# Mutating a minibinder against MraZ

The target is MraZ, a bacterial transcriptional regulator. The binding site spans its N-terminus, a pair of strands with the loop between them, and its C-terminal helices. The binder is a 72-residue protein with three helices.

Target sequence: MFLGTYTPKLDDKGRLTLPAKFRDALAGGLMVTKSQDHSLAVYPRAAFEQLARRASKAPRSNPEARAFLRNLAAGTDEQHPDSQGRITLSADHRRYASLSKDCVVIGAVDYLEIWDAQAWQNYQQIHEENFSAASDEALGDIF

Starting binder: SKEEILYSELMQMIYLLNYLKTSDRSKEEKEKIIKEIEKILKKVKKLVPPDDERLQRMIIVVEILIEKLKKQ

Computed backbone of the complex, before any changes:
């Protein structure tokens, strides 16, 4: 289970140190794939294989299953973190996500998201209105 | 900045807790997720200045959402 926000730096060889608390969950191998909004997703290998099986059995009308299978075909990279918990992001993945030195890693429960730090800030600002509505709803139940 | 990271943490907690209201995840999975959110929230509460009204309000929202989910 992946939760929290982290700000690792991408080195000059395209390596990113994954959060230490997630290294055990990713020790069996991981899959890096392109995700929505020009971000990257990192799955544990076993979780990715299970998700791929479900997507392949889903009705063809299921847009999430089609999007996942399309992202799989567009480029998925299998890796094992090194002894320091680093993974190497391909040049293709770094271009897709427009990664600079400053990155943000976000726990999305079943997987991690990797963002360029500025793109993450911009994404949050664009979507702030949706967030404010959810907060107001929760407080409305009390007041 | 540090404030931006704390905001991101709290925003993601609120989003996830609202998702759990209607999610078809098992009760056991929901309880595990809530427990991890509580661990992170404990750390965040130590870092948010008492006079930061926006972040303090978000902490209250997270706590309310957790309590609602525990009562389901």
């Amino acid at each position: 289970m992946f939760l929290g926000t982290y700000t690792p730096k991408l080195d000059d060889k395209g390596r990113l140190t994954l959060p230490a608390k997630f290294r055990d969950a990713l020790a069996g191998g991981l899959m890096v794939t392109k995700s929505q909004d020009h971000s990257l997703a990192v799955y544990p290998r076993a979780a990715f294989e299970q998700l791929a099986r479900r997507a392949s059995k889903a009705p063809r009308s299921n847009p999430e299953a089609r999007a996942f299978l399309r992202n799989l075909a567009a480029g998925t990279d299998e890796q094992h973190p090194d002894s320091q918990g680093r993974i190497t992001l391909s040049a293709d993945h770094r271009r897709y996500a427009s990664l600079s030195k400053d990155c943000v890693v976000i726990g999305a429960v079943d997987y991690l998201e990797i963002w360029d730090a500025q793109a993450w800030q911009n994404y949050q600002q664009i979507h702030e209105e949706n967030f404010s509505a959810a907060s107001d709803e929760a407080l409305g139940d009390i007041f | 900045s540090k404030e931006e990271i704390l905001y991101s943490e709290l925003m993601q907690m609120i989003y996830l807790l609202n998702y759990l209201k209607t999610s078809d995840r098992s009760k056991e999975e929901k309880e595990k997720i809530i427990k991890e959110i509580e661990k992170i929230l404990k750390k965040v509460k130590k870092l948010v200045p008492p006079d930061d009204e926006r972040l303090q309000r978000m902490i209250i929202v997270v706590e309310i959402l957790i309590e609602k989910l525990k009562k389901q």

Nothing here is measured in a lab: all structures and changes in binding come from a model. Each round makes one mutation in the best design so far and compares the two.

## Round 1: K68L

K68, in the binder's third helix, lies against the target's D141 and forms a salt bridge with it. True or false: K68L strengthens binding.

False; predicted binding gets weaker. The model cannot place this variant with confidence. Leucine has no charge to offer D141, so losing the salt bridge is a plausible cause.

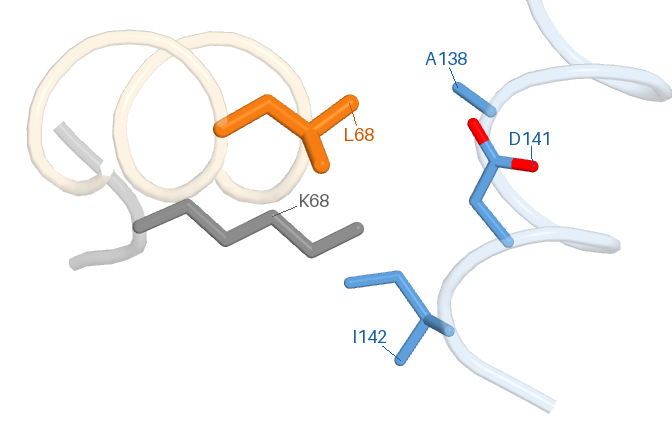
K68L beside the target's A138, D141 and I142, with the old side chain gray, the new one orange and target residues blue. Here and below, any dashes link polar atoms that lie close in one sampled model; the description keeps to bonds found in a majority of the models.

## Round 2: I33Y

I33, in the binder's second helix, rests against the target's M1 and V109. Would I33Y be preferred over the best design so far?

No, the design with isoleucine is predicted to bind better. The variant has no reliable binding pose. Tyrosine may be too bulky or too polar for this hydrophobic spot.

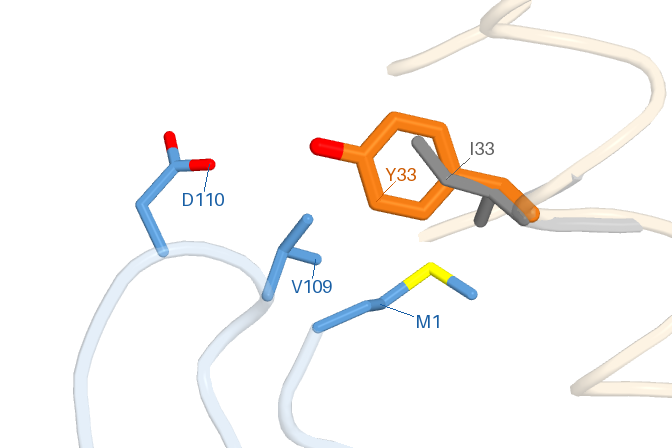
I33Y laid onto the earlier design's pose, with the target's M1, V109 and D110.

## Round 3: Y15R

Y15, in the binder's first helix, makes no lasting contact with MraZ. How does Y15R fare?

It fares better in the prediction, and the mutation is kept. R15 forms a salt bridge with the target's E113, and this new charge pair probably explains the gain. The binder's Q12 also trades its contact with W120 for a hydrogen bond to the backbone of G107, while its L65 loses touch with A138.

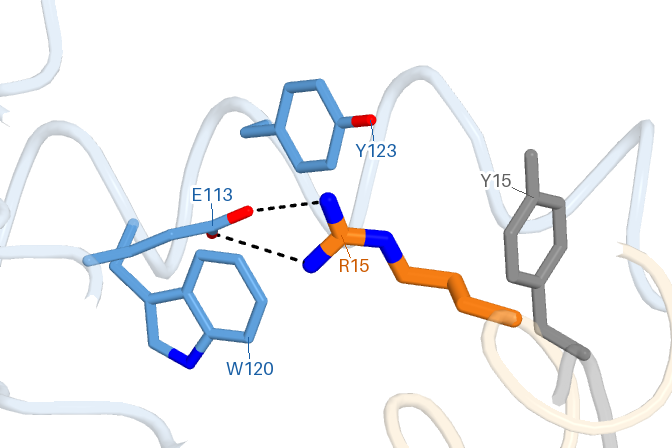
Y15R with the target's E113, W120 and Y123.

## Round 4: R25N

R25, in a binder loop, forms a salt bridge with the target's D110. Does R25N tend to improve or spoil binding?

It is predicted to spoil it badly, and the model finds no dependable pose. Asparagine is short and neutral, so it probably cannot replace arginine as a partner for the aspartate.

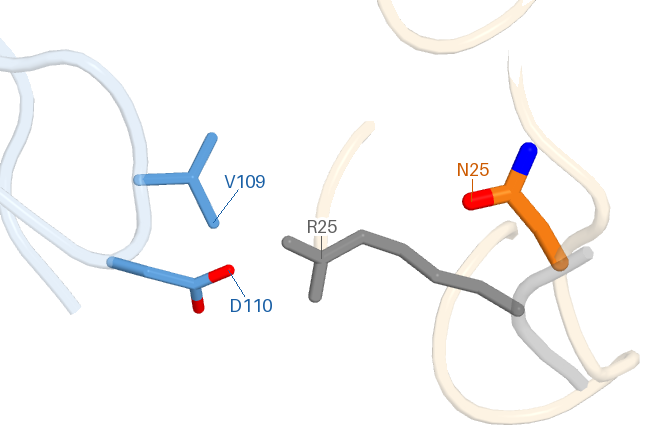
R25N laid onto the earlier design's pose, with the target's V109 and D110.

## Round 5: I33D

The binder's I33 still sits against the target's M1 and V109. Would you expect I33D to loosen the binder's hold?

Yes, the modelled hold loosens greatly, and the variant's placement is uncertain. Burying a charge against hydrophobic side chains is costly. Together with I33Y, this suggests a need for a nonpolar residue of moderate size.

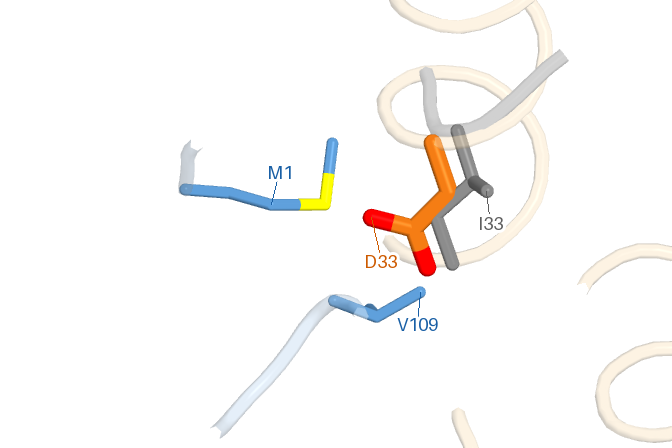
I33D with the target's M1 and V109.

## Round 6: E36F

E36, in the binder's second helix, leans on the target's M1 and L3. True or false: E36F strengthens binding.

False; predicted binding gets much weaker. Phenylalanine might seem suited to these greasy neighbours, but no trustworthy pose emerges. The rigid ring may not fit where flexible glutamate does, although the contacts cannot settle this.

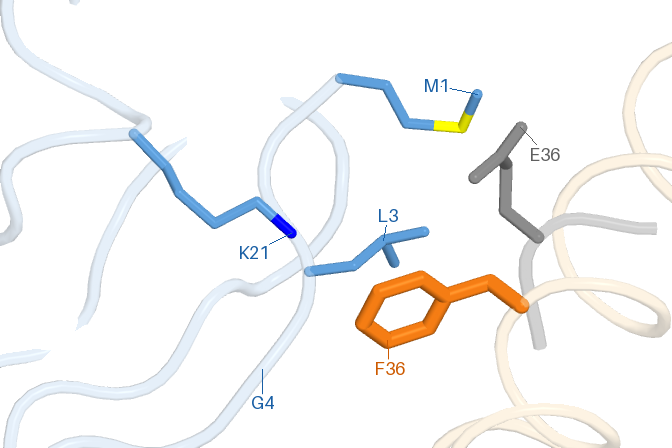
E36F with the target's M1, L3, G4 and K21.

## Round 7: E9R

E9, in the binder's first helix, touches the target's G4 and T5 and hydrogen-bonds to both the backbone and side chain of T5. Would E9R be preferred over the best design so far?

No, the glutamate version is expected to bind better. R9 only grazes T5, and a new contact between the binder's K32 and the target's M1 does not compensate. Arginine's side chain donates hydrogen bonds, whereas T5 probably needs an acceptor here.

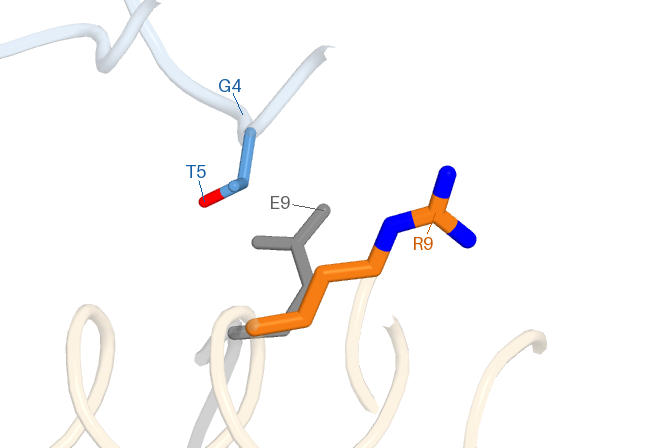
E9R with the target's G4 and T5.

## Round 8: M11F

M11, in the binder's first helix, contacts the target's F131. How does M11F fare?

It fares far better in the model and is carried forward alongside Y15R. F11 nestles against the target's W120, Y123, Q124 and H127, and the binder's R54 gains a salt bridge with E128. The broad, flat ring probably fills this aromatic patch more fully than methionine can.

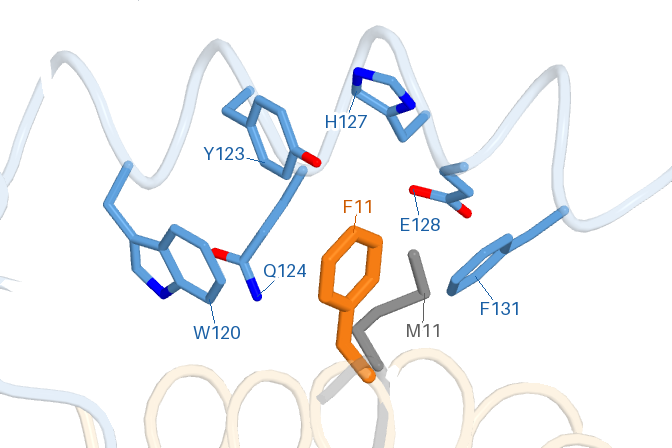
M11F with the target's W120, Y123, Q124, H127, E128 and F131.

## Round 9: K71S

K71, near the end of the binder's third helix, has no consistent contact with MraZ. Does K71S tend to improve or spoil binding?

By the prediction it seems to do neither, so lysine stays. S71 also stays clear of the target, which likely explains the indifference. The binder's K68 no longer rests against D141, with no evident cost.

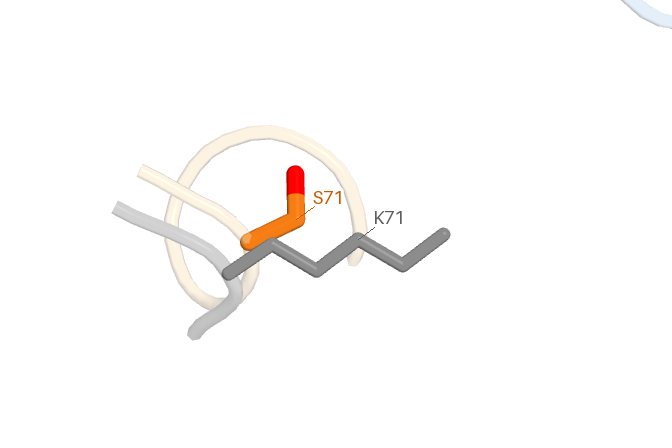
K71S, with no target residue close enough to draw.

## Round 10: S23A

S23, in the same binder loop as R25, has no stable contact with the target. Would you expect S23A to loosen the binder's hold?

Yes, the computed hold loosens sharply. A23 makes no steady contact either, yet the binder shifts. Its E4, L10 and I14 gain contacts with the target's Q121, F131 and S135, respectively, while Y7 leaves Q124 and E9 loses its grip on G4 and the T5 backbone. Contacts at position 23 do not explain this; perhaps the serine hydroxyl helps shape the loop.

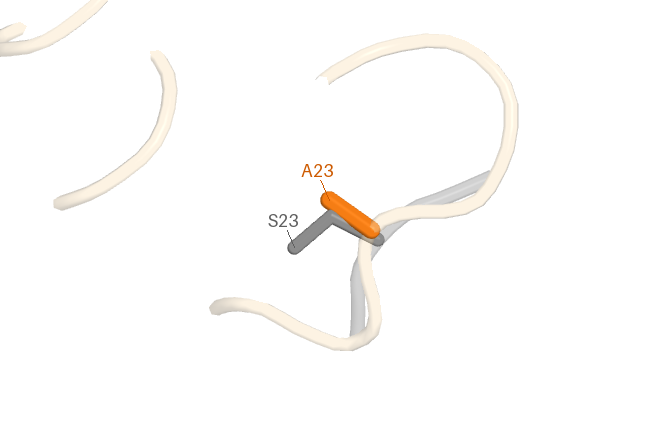
S23A with the old binder laid onto the new pose, and no target residue close enough to draw.

## Round 11: I64R

I64, in the binder's third helix, lies against the target's L139 and I142. True or false: I64R strengthens binding.

True, predicted binding improves, and I64R joins the retained mutations. R64 keeps the I142 contact but gives up L139, so the contacts alone do not explain the gain. A positive charge may suit this acidic end of MraZ, although no new salt bridge appears.

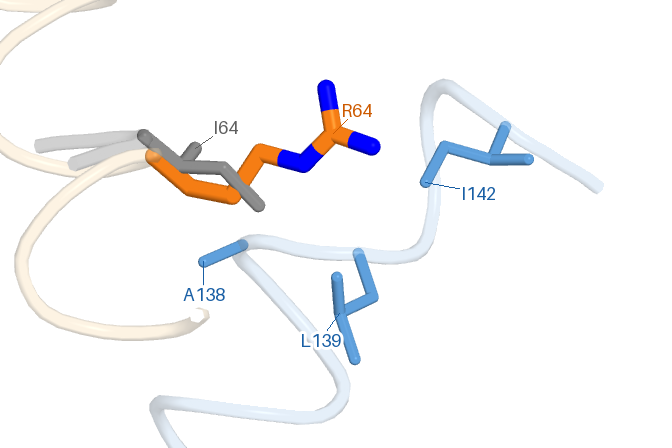
I64R with the target's A138, L139 and I142.

## Round 12: R64K

The binder's R64 now touches the target's I142. Would R64K be preferred over the best design so far?

No; neither is predicted to bind better, and arginine stays. K64 touches A138 as well as I142, while the binder's K32 loses contact with M1. The tie suggests that either long, positive side chain serves here.

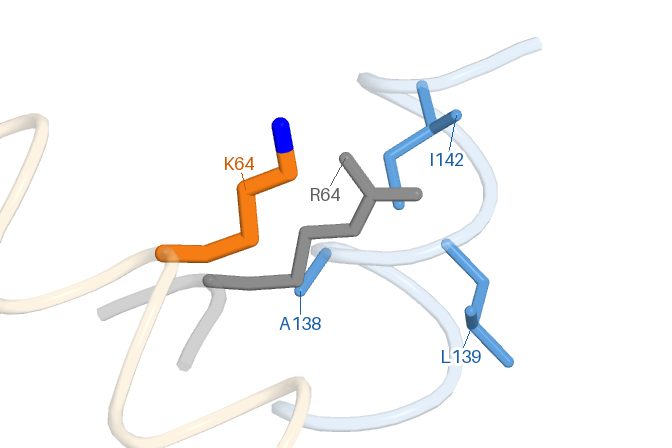
R64K with the target's A138, L139 and I142.

## Round 13: N18H

N18, in the binder's first helix, only brushes the target's F131. How does N18H fare?

It fares much worse in the prediction. H18 reaches the target's A138, and the binder moves: its Y7 and L10 meet F131, and E4 meets Q121. As with S23A, Y7 leaves Q124 and E9 loses G4 and the T5 backbone. The larger ring may push the helix out of its favored position.

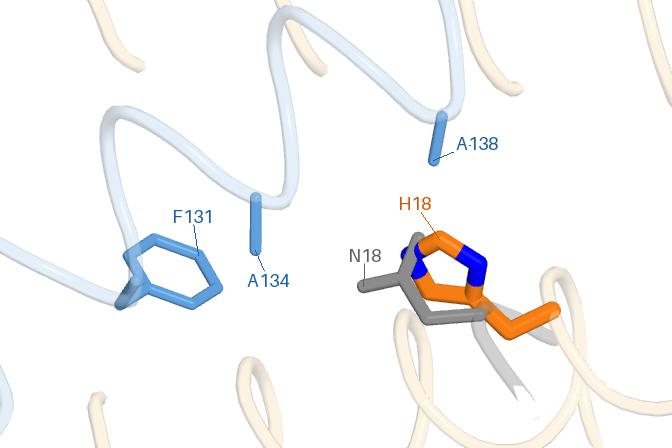
N18H with the target's F131, A134 and A138.

## Round 14: F11A

The binder's F11 is surrounded by the target's W120, Y123, Q124, H127 and F131. Does F11A tend to improve or spoil binding?

It is expected to spoil it severely. A11 makes only glancing contact with W120 and Q124. The binder shifts, bringing its Y19 against V109 and D110 but again losing the Y7 and E9 contacts. A methyl group likely leaves the patch unfilled, consistent with phenylalanine outperforming methionine.

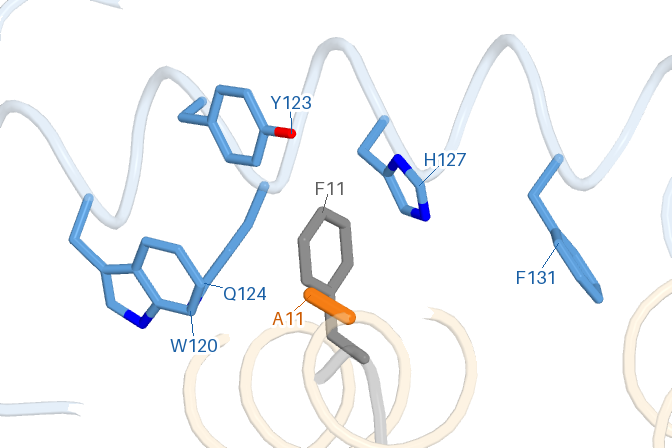
F11A with the target's W120, Y123, Q124, H127 and F131.

## Round 15: R25E

The binder's R25 remains paired with the target's D110. Would you expect R25E to loosen the binder's hold?

Yes, the predicted hold is far looser. E25 puts a negative charge near D110, and the binder's R64 loses contact with I142. Repulsion probably contributes, but neutral asparagine also does badly, pointing to the salt bridge itself as important.

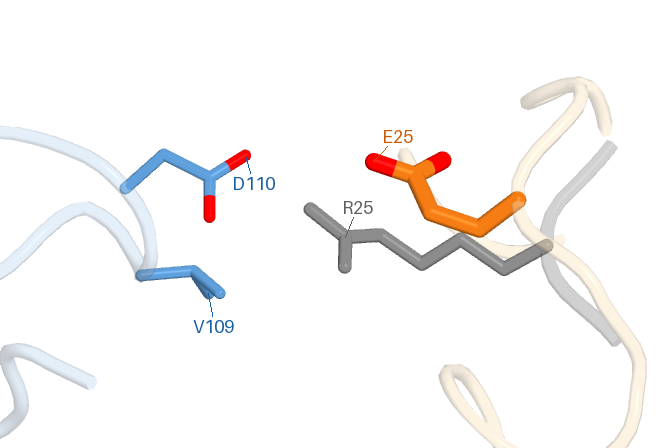
R25E with the target's V109 and D110.

## Round 16: E9I

The binder's E9 lies along the target's G4 and T5, hydrogen-bonded to the T5 backbone. True or false: E9I strengthens binding.

False; modelled binding gets weaker. I9 hardly reaches T5. Like arginine, isoleucine cannot accept a hydrogen bond with its side chain, which may explain both losses.

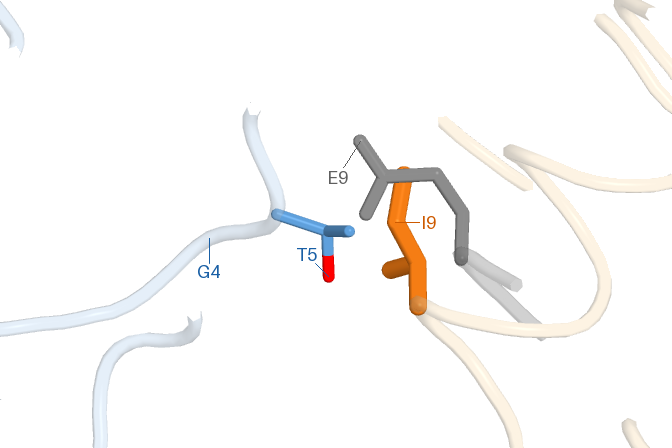
E9I with the target's G4 and T5.

## The resulting design

The best design overall is M11F/Y15R/I64R. It has a confidently modelled interface and is predicted to bind far better than the starting design.

Final binder: SKEEILYSELFQMIRLLNYLKTSDRSKEEKEKIIKEIEKILKKVKKLVPPDDERLQRMIIVVERLIEKLKKQ

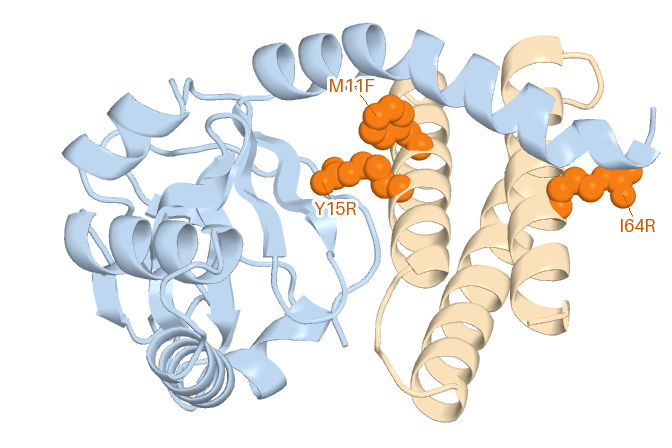
The whole final complex, with the target pale blue, the binder pale orange and side chains that differ from the start as orange spheres.

## What MraZ wants from a binder

In the first helix, the predictions favor an aromatic ring at binder position 11 to fill the patch around the target's W120, Y123 and F131. They also favor arginine at 15 to pair with E113, and glutamate at 9 to accept a hydrogen bond from T5.

Elsewhere, they favor arginine at 25 opposite the target's D110, a moderately sized hydrophobic residue at 33 against M1 and V109, and arginine or lysine at 64 beside I142. Lysine at 68 is preferred to leucine, though its D141 salt bridge is not a feature of the final model. The binder's S8, Q12, L16, I40 and R54 also contact the target, but are untested.

The predictions argue against shrinking position 11, removing or reversing the charge at 25, and putting aspartate at 33. They also disfavor the rings tried at 18, 33 and 36. Position 71 tolerates serine, but S23 is best kept: even a residue with no steady target contact can matter to predicted binding.